# Fitting a nanobody to a peptide-binding chaperone

A protein surface rich in alanine, proline and other nonpolar residues offers few side chains to hydrogen-bond with. How does a binder get a specific grip on it? That is the problem at this site on T3SS (YopN, CesT) and YbjN peptide-binding chaperone 1 from Isoptericola sp. b441. Every structure and effect on binding described here comes from prediction, not from a laboratory test.

Target sequence: MNDDPRETTMGQTHDERSQAAVPRPRRTATWQELESDLAGFPVQTGRPGDRLCDEVPADVANPPSPEPEPPLAIMPADRDALARLVHDVVREQTGTDPTIDDDGDIALTHLSQPVWVRARHDQPAVEIFARIAHDVYSRRQAAVEIGLLNRDRTWVRWVLRDRAVWQQLTLPGAPFAPAVLTAMLTVFMETIDETRDDLTLRLGATVA

Starting nanobody: EVQLVESGGGLVQAGGSLRLSCVASGITIDKHFMAWYRQPPGNERDWVATIVMGYIFYADSVKGRFTVSRDNAKNTLYLQMNSLEPEDTATYYCWDFQEDIWGQGTLVTVSS

Backbone model:
């Protein structure tokens, strides 16, 4: 939904919730294509020769920790199975039972604003997303600032939609790895801490 | 423009080894979710392995025989395939999840 500043009244929640239509990356596989792949794939488990490393993303590496138990990777049978796996990770990471809203999205709060997590319906992927700023006056200025952020940041992407800036992060859901989602949630939340207020100020927009 | 170019395929006898390369341009490979897939002749594309951050996952059919690695200086992803079996015969593709880009593929034929 276009978030027209003159149309925006306080509490127009459908605009925030309709962000299910936030631009998504091009599709590489559908759930149907994945179902064909899954027919031969059992759930990946931690075998001794096949451990995953829990490495820091930056190449400035600490010495590797002792080899931990390998994180599980799971091939979800369908979108609903992926959604349940995602919910389990978020519950464990937050220590709470997070709300699943009417759209089927997991609703979280960070830095006094909503953050959502969903299993996508169109491909086996998990999306984390949040509105960072709204009432953006200059689309050209926003495009410049977003371009700089998108060039400089690895995992998180920003998009301008209907005069609102959205932060999003999409990761593969097939196979699904709980440790990857845990790490990406942390990255996503820290990115809000690091960028939201400065970006909003630069754009003369309203935070969150 | 993002491009992925696979190489290293060929004919090999069962029990043999090959190393596939996927050279990336337009992206920094260690900053993306990358995967290997394969398409056996006349069949659908099968997942082989995924590398994301420092995590690497393998399909059960290749676990213990195949190893993914990367060389960041050359912006190249590798698939080391050992103990090859005729069932490994396929065109092998690398894939960038974020860009939704596939390479052109490299054919591996494993003879009995």
């Amino acid at each position: 939904m276009n978030d027209d500043p003159r149309e925006t009244t306080m509490g127009q929640t459908h605009d925030e919730r309709s962000q299910a239509a936030v631009p998504r990356p091009r599709r590489t596989a559908t759930w149907q294509e994945l179902e064909s792949d899954l027919a031969g794939f059992p759930v990946q488990t931690g075998r001794p020769g096949d451990r995953l490393c829990d490495e820091v993303p930056a190449d400035v590496a600490n010495p590797p920790s002792p080899e931990p138990e390998p994180p599980l990777a799971i091939m979800p049978a369908d979108r609903d199975a992926l959604a349940r796996l995602v919910h389990d990770v978020v519950r464990e990471q937050t220590g709470t039972d997070p709300t699943i809203d009417d759209d089927g999205d997991i609703a979280l709060t960070h830095l006094s604003q909503p953050v959502w997590v969903r299993a996508r319906h169109d491909q086996p992927a998990v999306e984390i997303f949040a509105r960072i700023a709204h009432d953006v006056y200059s689309r050209r200025q926003a495009a410049v600032e977003i371009g700089l952020l998108n060039r400089d940041r690895t995992w998180v992407r920003w998009v301008l939609r209907d005069r609102a800036v959205w932060q999003q992060l999409t990761l593969p859901g097939a196979p699904f790895a709980p440790a990857v989602l845990t790490a990406m949630l942390t990255v996503f939340m820290e990115t809000i801490d690091e960028t939201r207020d400065d970006l909003t100020l630069r754009l003369g927009a309203t935070v969150a | 423009e993002v491009q992925l170019v696979e190489s290293g395929g060929g004919l090999v006898q069962a029990g043999g080894s090959l190393r596939l390369s996927c050279v990336a341009s337009g992206i920094t490979i260690d900053k993306h979710f990358m995967a290997w897939y394969r398409q056996p002749p006349g069949n659908e594309r099968d997942w082989v392995a995924t590398i994301v951050m420092g995590y690497i996952f393998y399909a059960d059919s290749v676990k213990g025989r195949f190893t993914v690695s990367r060389d960041n200086a050359k912006n190249t992803l590798y698939l080391q395939m050992n103990s090859l079996e005729p069932e490994d015969t396929a065109t092998y593709y690398c894939w960038d999840f974020q860009e939704d880009i596939w390479g052109q593929g490299t054919l591996v034929t494993v003879s009995s």

Numbering is sequential along each chain, with no antibody scheme. Initially, binder F33 and F97 sit against target L171 and P172, while CDR2 covers the target helix around V180. Each variant is built on the best design so far, called the parent sequence.

## CDR2 and CDR3

Introducing I56E into CDR2 raises the binder's predicted affinity. The isoleucine has no stable partner, whereas the glutamate lies against target P48 and G49 and hydrogen-bonds to the G49 backbone. That polar contact may explain the gain, though the pose also shifts, and binder F33 replaces V52 against target V180. I56E is carried forward.

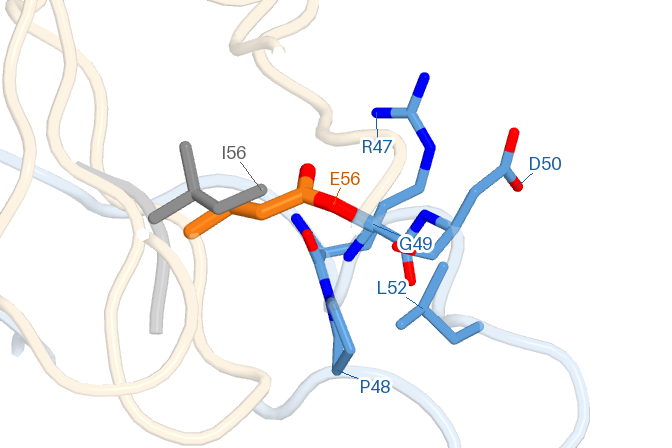
I56E near target P48 and G49, with the old side chain gray, the new one orange and target residues blue. These views use one predicted model apiece and draw its polar contacts as dashes; the text follows the consensus of the predictions, so the two can differ.

For M53W+D100N, the predicted verdict is a severely impaired binder. In the parent, M53 meets target W155, A183 and M184, and D100 in CDR3 hydrogen-bonds to the backbone of target R27 and T28. The variant cannot be placed reliably. Tryptophan may be too bulky to replace flexible methionine, but neither mutation is tested alone.

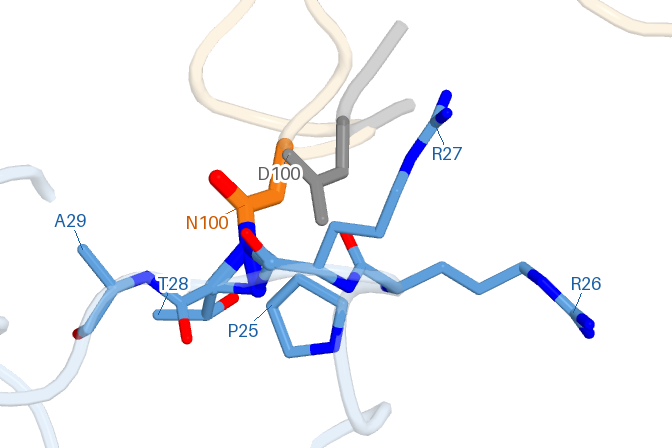
D100N beside target residues P25 to A29.

In the modelled complex, F57N+F97T binds far less favorably than the parent sequence, and its position is uncertain. Binder F57 normally covers target L72, A73, A177 and V180, while F97 covers target A125 and T170 to P172. Exchanging both rings for small polar groups probably removes too much hydrophobic contact.

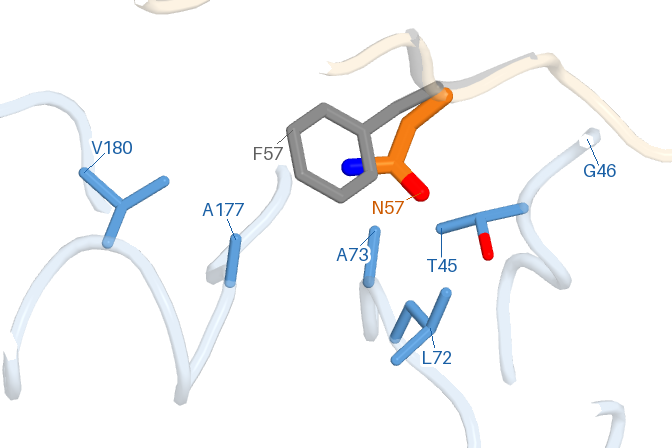
F57N, laid onto the parent's pose, near target L72, A73, A177 and V180.

Introducing Q98I into CDR3 sharply lowers predicted affinity and leaves no trustworthy binding geometry. The glutamine only grazes target P25 and W155, so its contacts do not explain a loss this large.

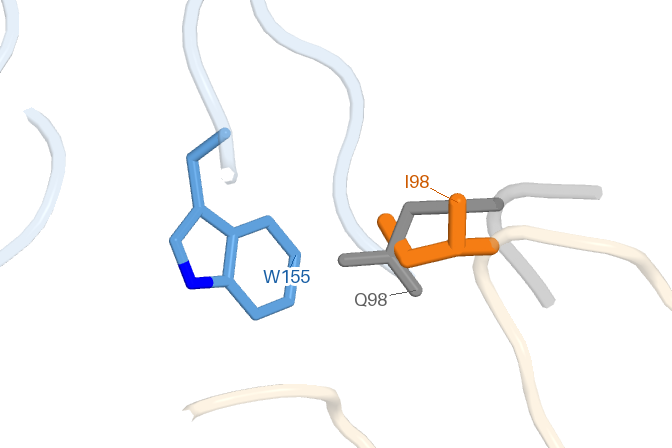
Q98I near target W155.

The computed verdict on E56S+F97W is a much weaker binder. Serine loses the glutamate's contacts with target P48 and G49. Tryptophan keeps target T170 to P172, gives up A125, and makes backbone hydrogen bonds with R27 and T170 in a shifted pose. Either mutation could be responsible, and the new bonds do not rescue the pair.

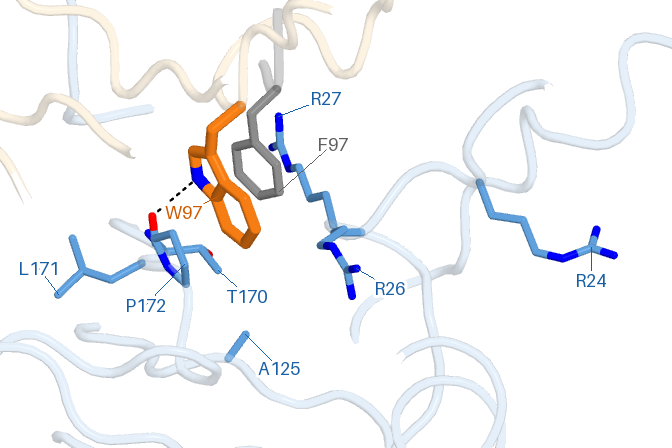
F97W among target R27, A125, T170, L171 and P172.

## Around the target helix

When modelled, F33I+E56K binds far less favorably than the parent sequence. In CDR1, F33 spans target W155, L171, P172, V180 and M184, of which the smaller isoleucine retains only W155 and P172. Lysine loses the hydrogen bond to target G49 and merely brushes P70. Both losses plausibly contribute.

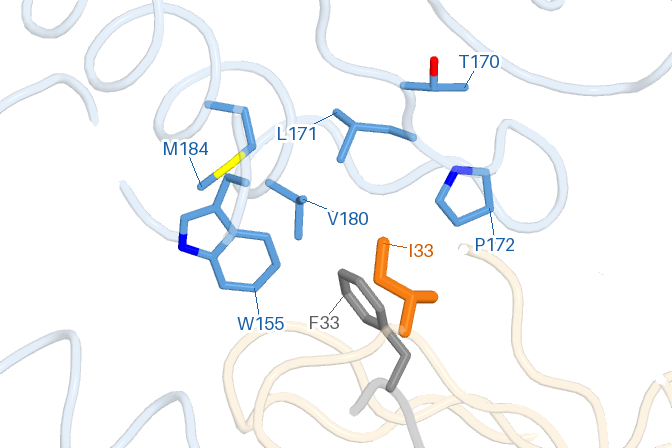
F33I with target W155, L171, P172, V180 and M184.

Introducing F57M leaves predicted affinity about the same, so the parent stays. Methionine holds target A73 and A177 and trades L72 and V180 for T45, while binder Y37 gains a hydrogen bond to the backbone of target A174. An aromatic ring appears dispensable here.

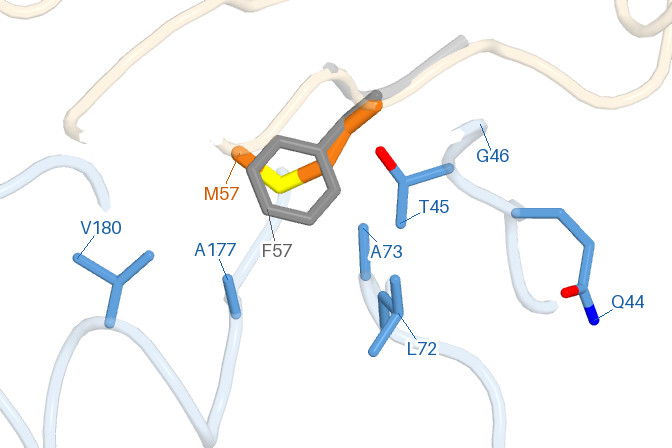
F57M near target T45, L72, A73, A177 and V180.

For I29V+Y55F, the prediction is an improved binder. Position 29 in CDR1 makes no lasting contact either way. Binder Y55 rests on target A179, whereas phenylalanine also reaches P71 and V180. Shedding the hydroxyl may suit this nonpolar patch, although the shifted pose also separates binder D46 from the like-charged target D37. The two mutations share the credit and join the parent sequence.

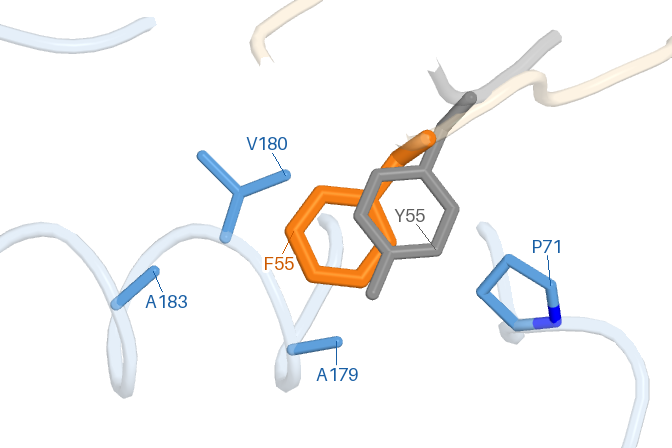
Y55F beside target P71, A179, V180 and A183.

In the computed complex, V52I binds less favorably than the parent sequence. This CDR2 valine touches target W155 and V180, but isoleucine keeps only V180, and binder F33 loses its own contact with that residue. The extra carbon seems to disturb a close fit.

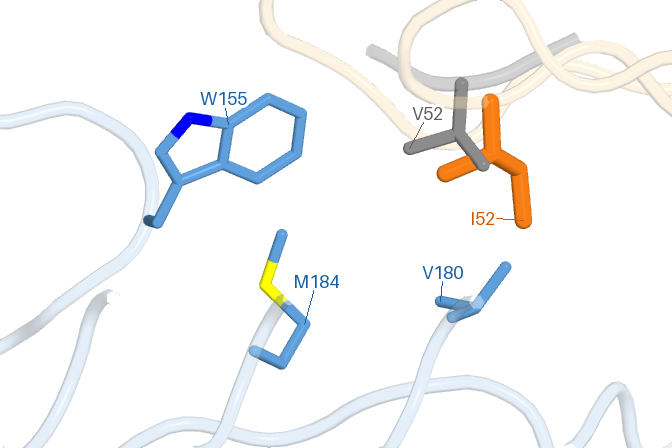
V52I with target W155, V180 and M184.

Introducing T28D+F57L into the binder raises its predicted affinity. Binder position 28, in CDR1, has no steady partner before or after. Leucine keeps target P71 and A177 but releases L72, A73 and V180, and the pose adjusts so that binder F55 reaches target A183. A smaller nonpolar residue may let CDR2 settle better, though an effect of the added charge cannot be excluded. Both mutations are kept.

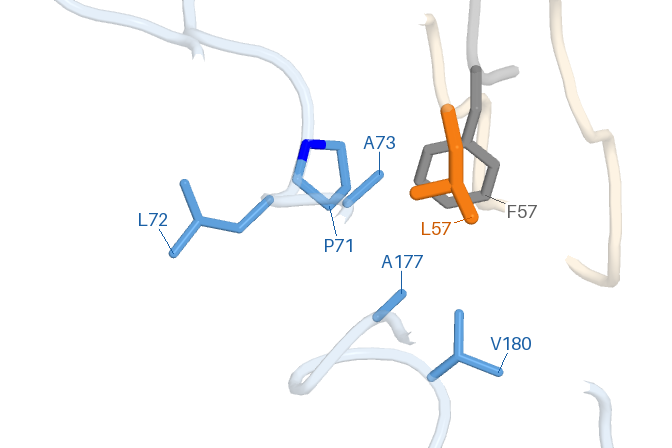
F57L among target P71, L72, A73, A177 and V180.

## CDR1 and target W155

The predicted verdict on D30W is an equivalent binder, and the mutation is not kept. Aspartate and tryptophan both only skim target W155, so the large ring finds little to bury itself against.

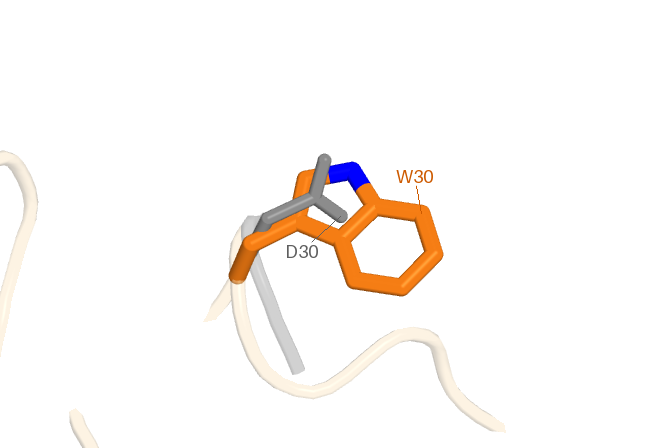
D30W, with no target residue close enough to draw.

Modelled with the target, D30S+F33W binds less favorably than the parent sequence. Serine drops a marginal contact with target W155. Tryptophan at position 33 keeps target L171, P172, V180 and M184 but loses W155, and binder W47 leaves target M75. The larger ring may fit poorly, though it is not tested alone.

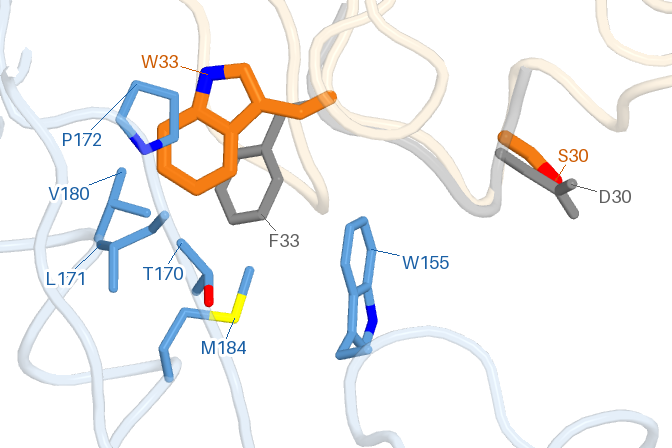
F33W and D30S with target W155, L171, P172, V180 and M184.

Introducing H32W lowers predicted affinity. The pose shifts, and a faint contact with target W155 gives way to an equally faint one with R157. Such light contacts offer no clear explanation.

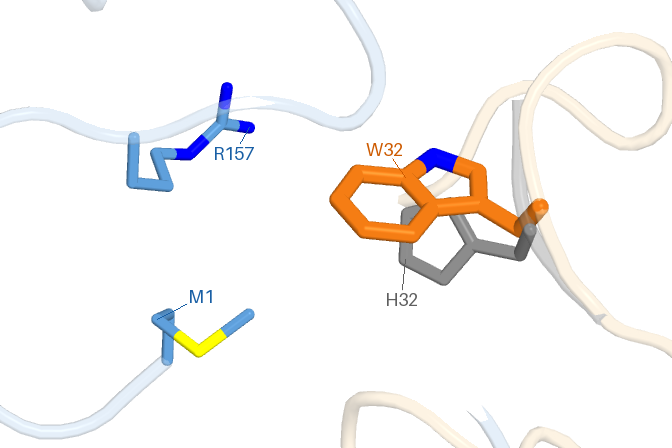
H32W near target M1 and R157, with the parent laid onto the new pose.

## The edges of the interface

For W95S in CDR3, the computed verdict is a comparable binder, and the parent is retained. The tryptophan only brushes target T28, so losing that contact presumably costs little.

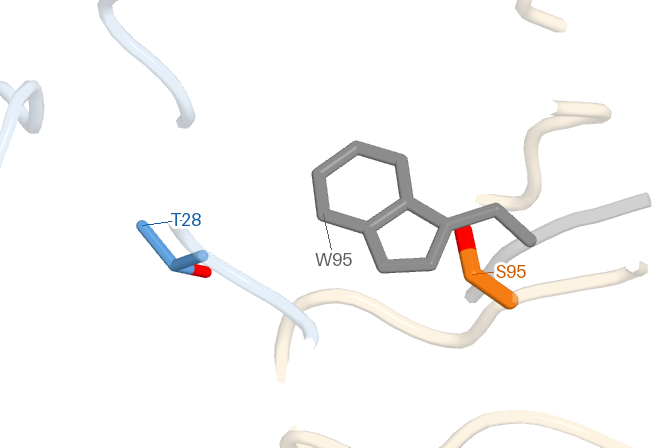
W95S near target T28.

In the predicted complex, I101L binds about as favorably as the parent sequence and is not adopted. Neither isomer engages the target steadily from this CDR3 position, although the pose moves and binder W47 loses target M75.

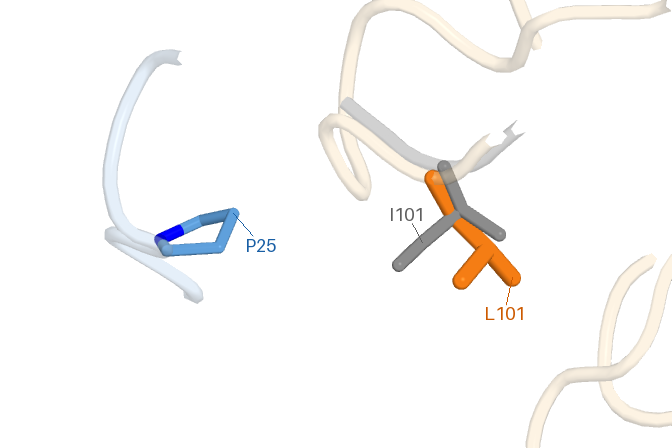
I101L near target P25.

Introducing H32Y+Y58L lowers the expected affinity. The new CDR1 tyrosine rests on target T154, while the CDR2 leucine loses glancing contacts with target P70 and A73. Together with H32W, this hints that larger rings are unwelcome at position 32, but Y58L may contribute too.

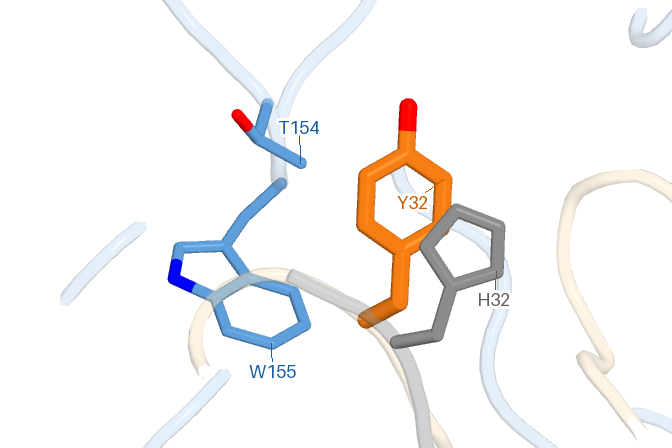
H32Y beside target T154 and W155.

The predicted verdict on D100T is an equivalent binder, so the parent stands. Aspartate lies against target R27 and T28 and hydrogen-bonds to the latter, while threonine holds none of these contacts. They apparently add little net benefit, perhaps because water satisfies those groups equally well. This makes M53W the likelier cause of the loss in M53W+D100N.

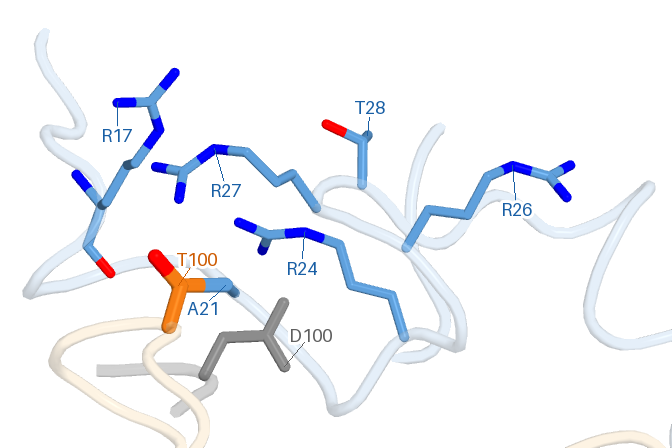
D100T near target R24, R26, R27 and T28.

## The whole interface

The best design carries T28D+I29V+Y55F+I56E+F57L. It is predicted to bind far better than the starting nanobody, with a confidently modelled interface.

Final sequence: EVQLVESGGGLVQAGGSLRLSCVASGIDVDKHFMAWYRQPPGNERDWVATIVMGFELYADSVKGRFTVSRDNAKNTLYLQMNSLEPEDTATYYCWDFQEDIWGQGTLVTVSS

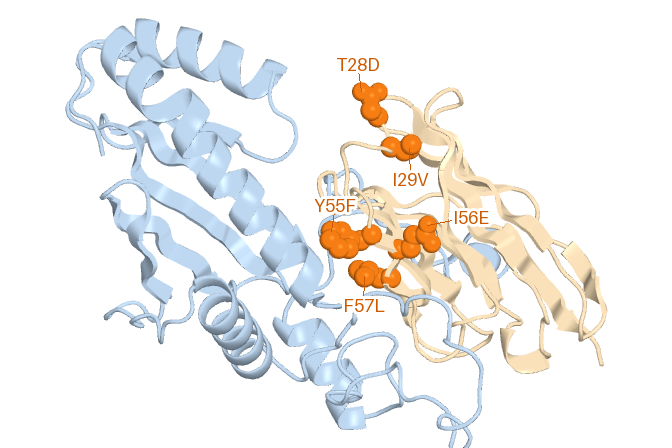
The final complex, with the target pale blue, the binder pale orange and the side chains that differ from the start as orange spheres.

The predictions favor a closely fitted hydrophobic center. Binder F33, V52 and M53 together cover target W155, V180 and M184, and binder F97 lies along target T170 to P172. Binder W47 and K31 extend the interface to target P175 and T154, respectively. Near the target helix, the favored combination is phenylalanine at binder position 55 and a medium-sized nonpolar residue such as leucine at 57, though each arrives with a second mutation. Glutamate is preferred to isoleucine at 56, even though its early contacts are not among those of the final interface.

The predictions argue against enlarging binder positions 32 and 52 or putting isoleucine at 98. Less certainly, because the mutations are paired, they also discourage resizing F33, M53 or F97 and making 57 and 97 polar. Positions 30, 95, 100 and 101 tolerate the single mutations tried. At this site, nonpolar side chains of matching size appear to matter more than added bulk.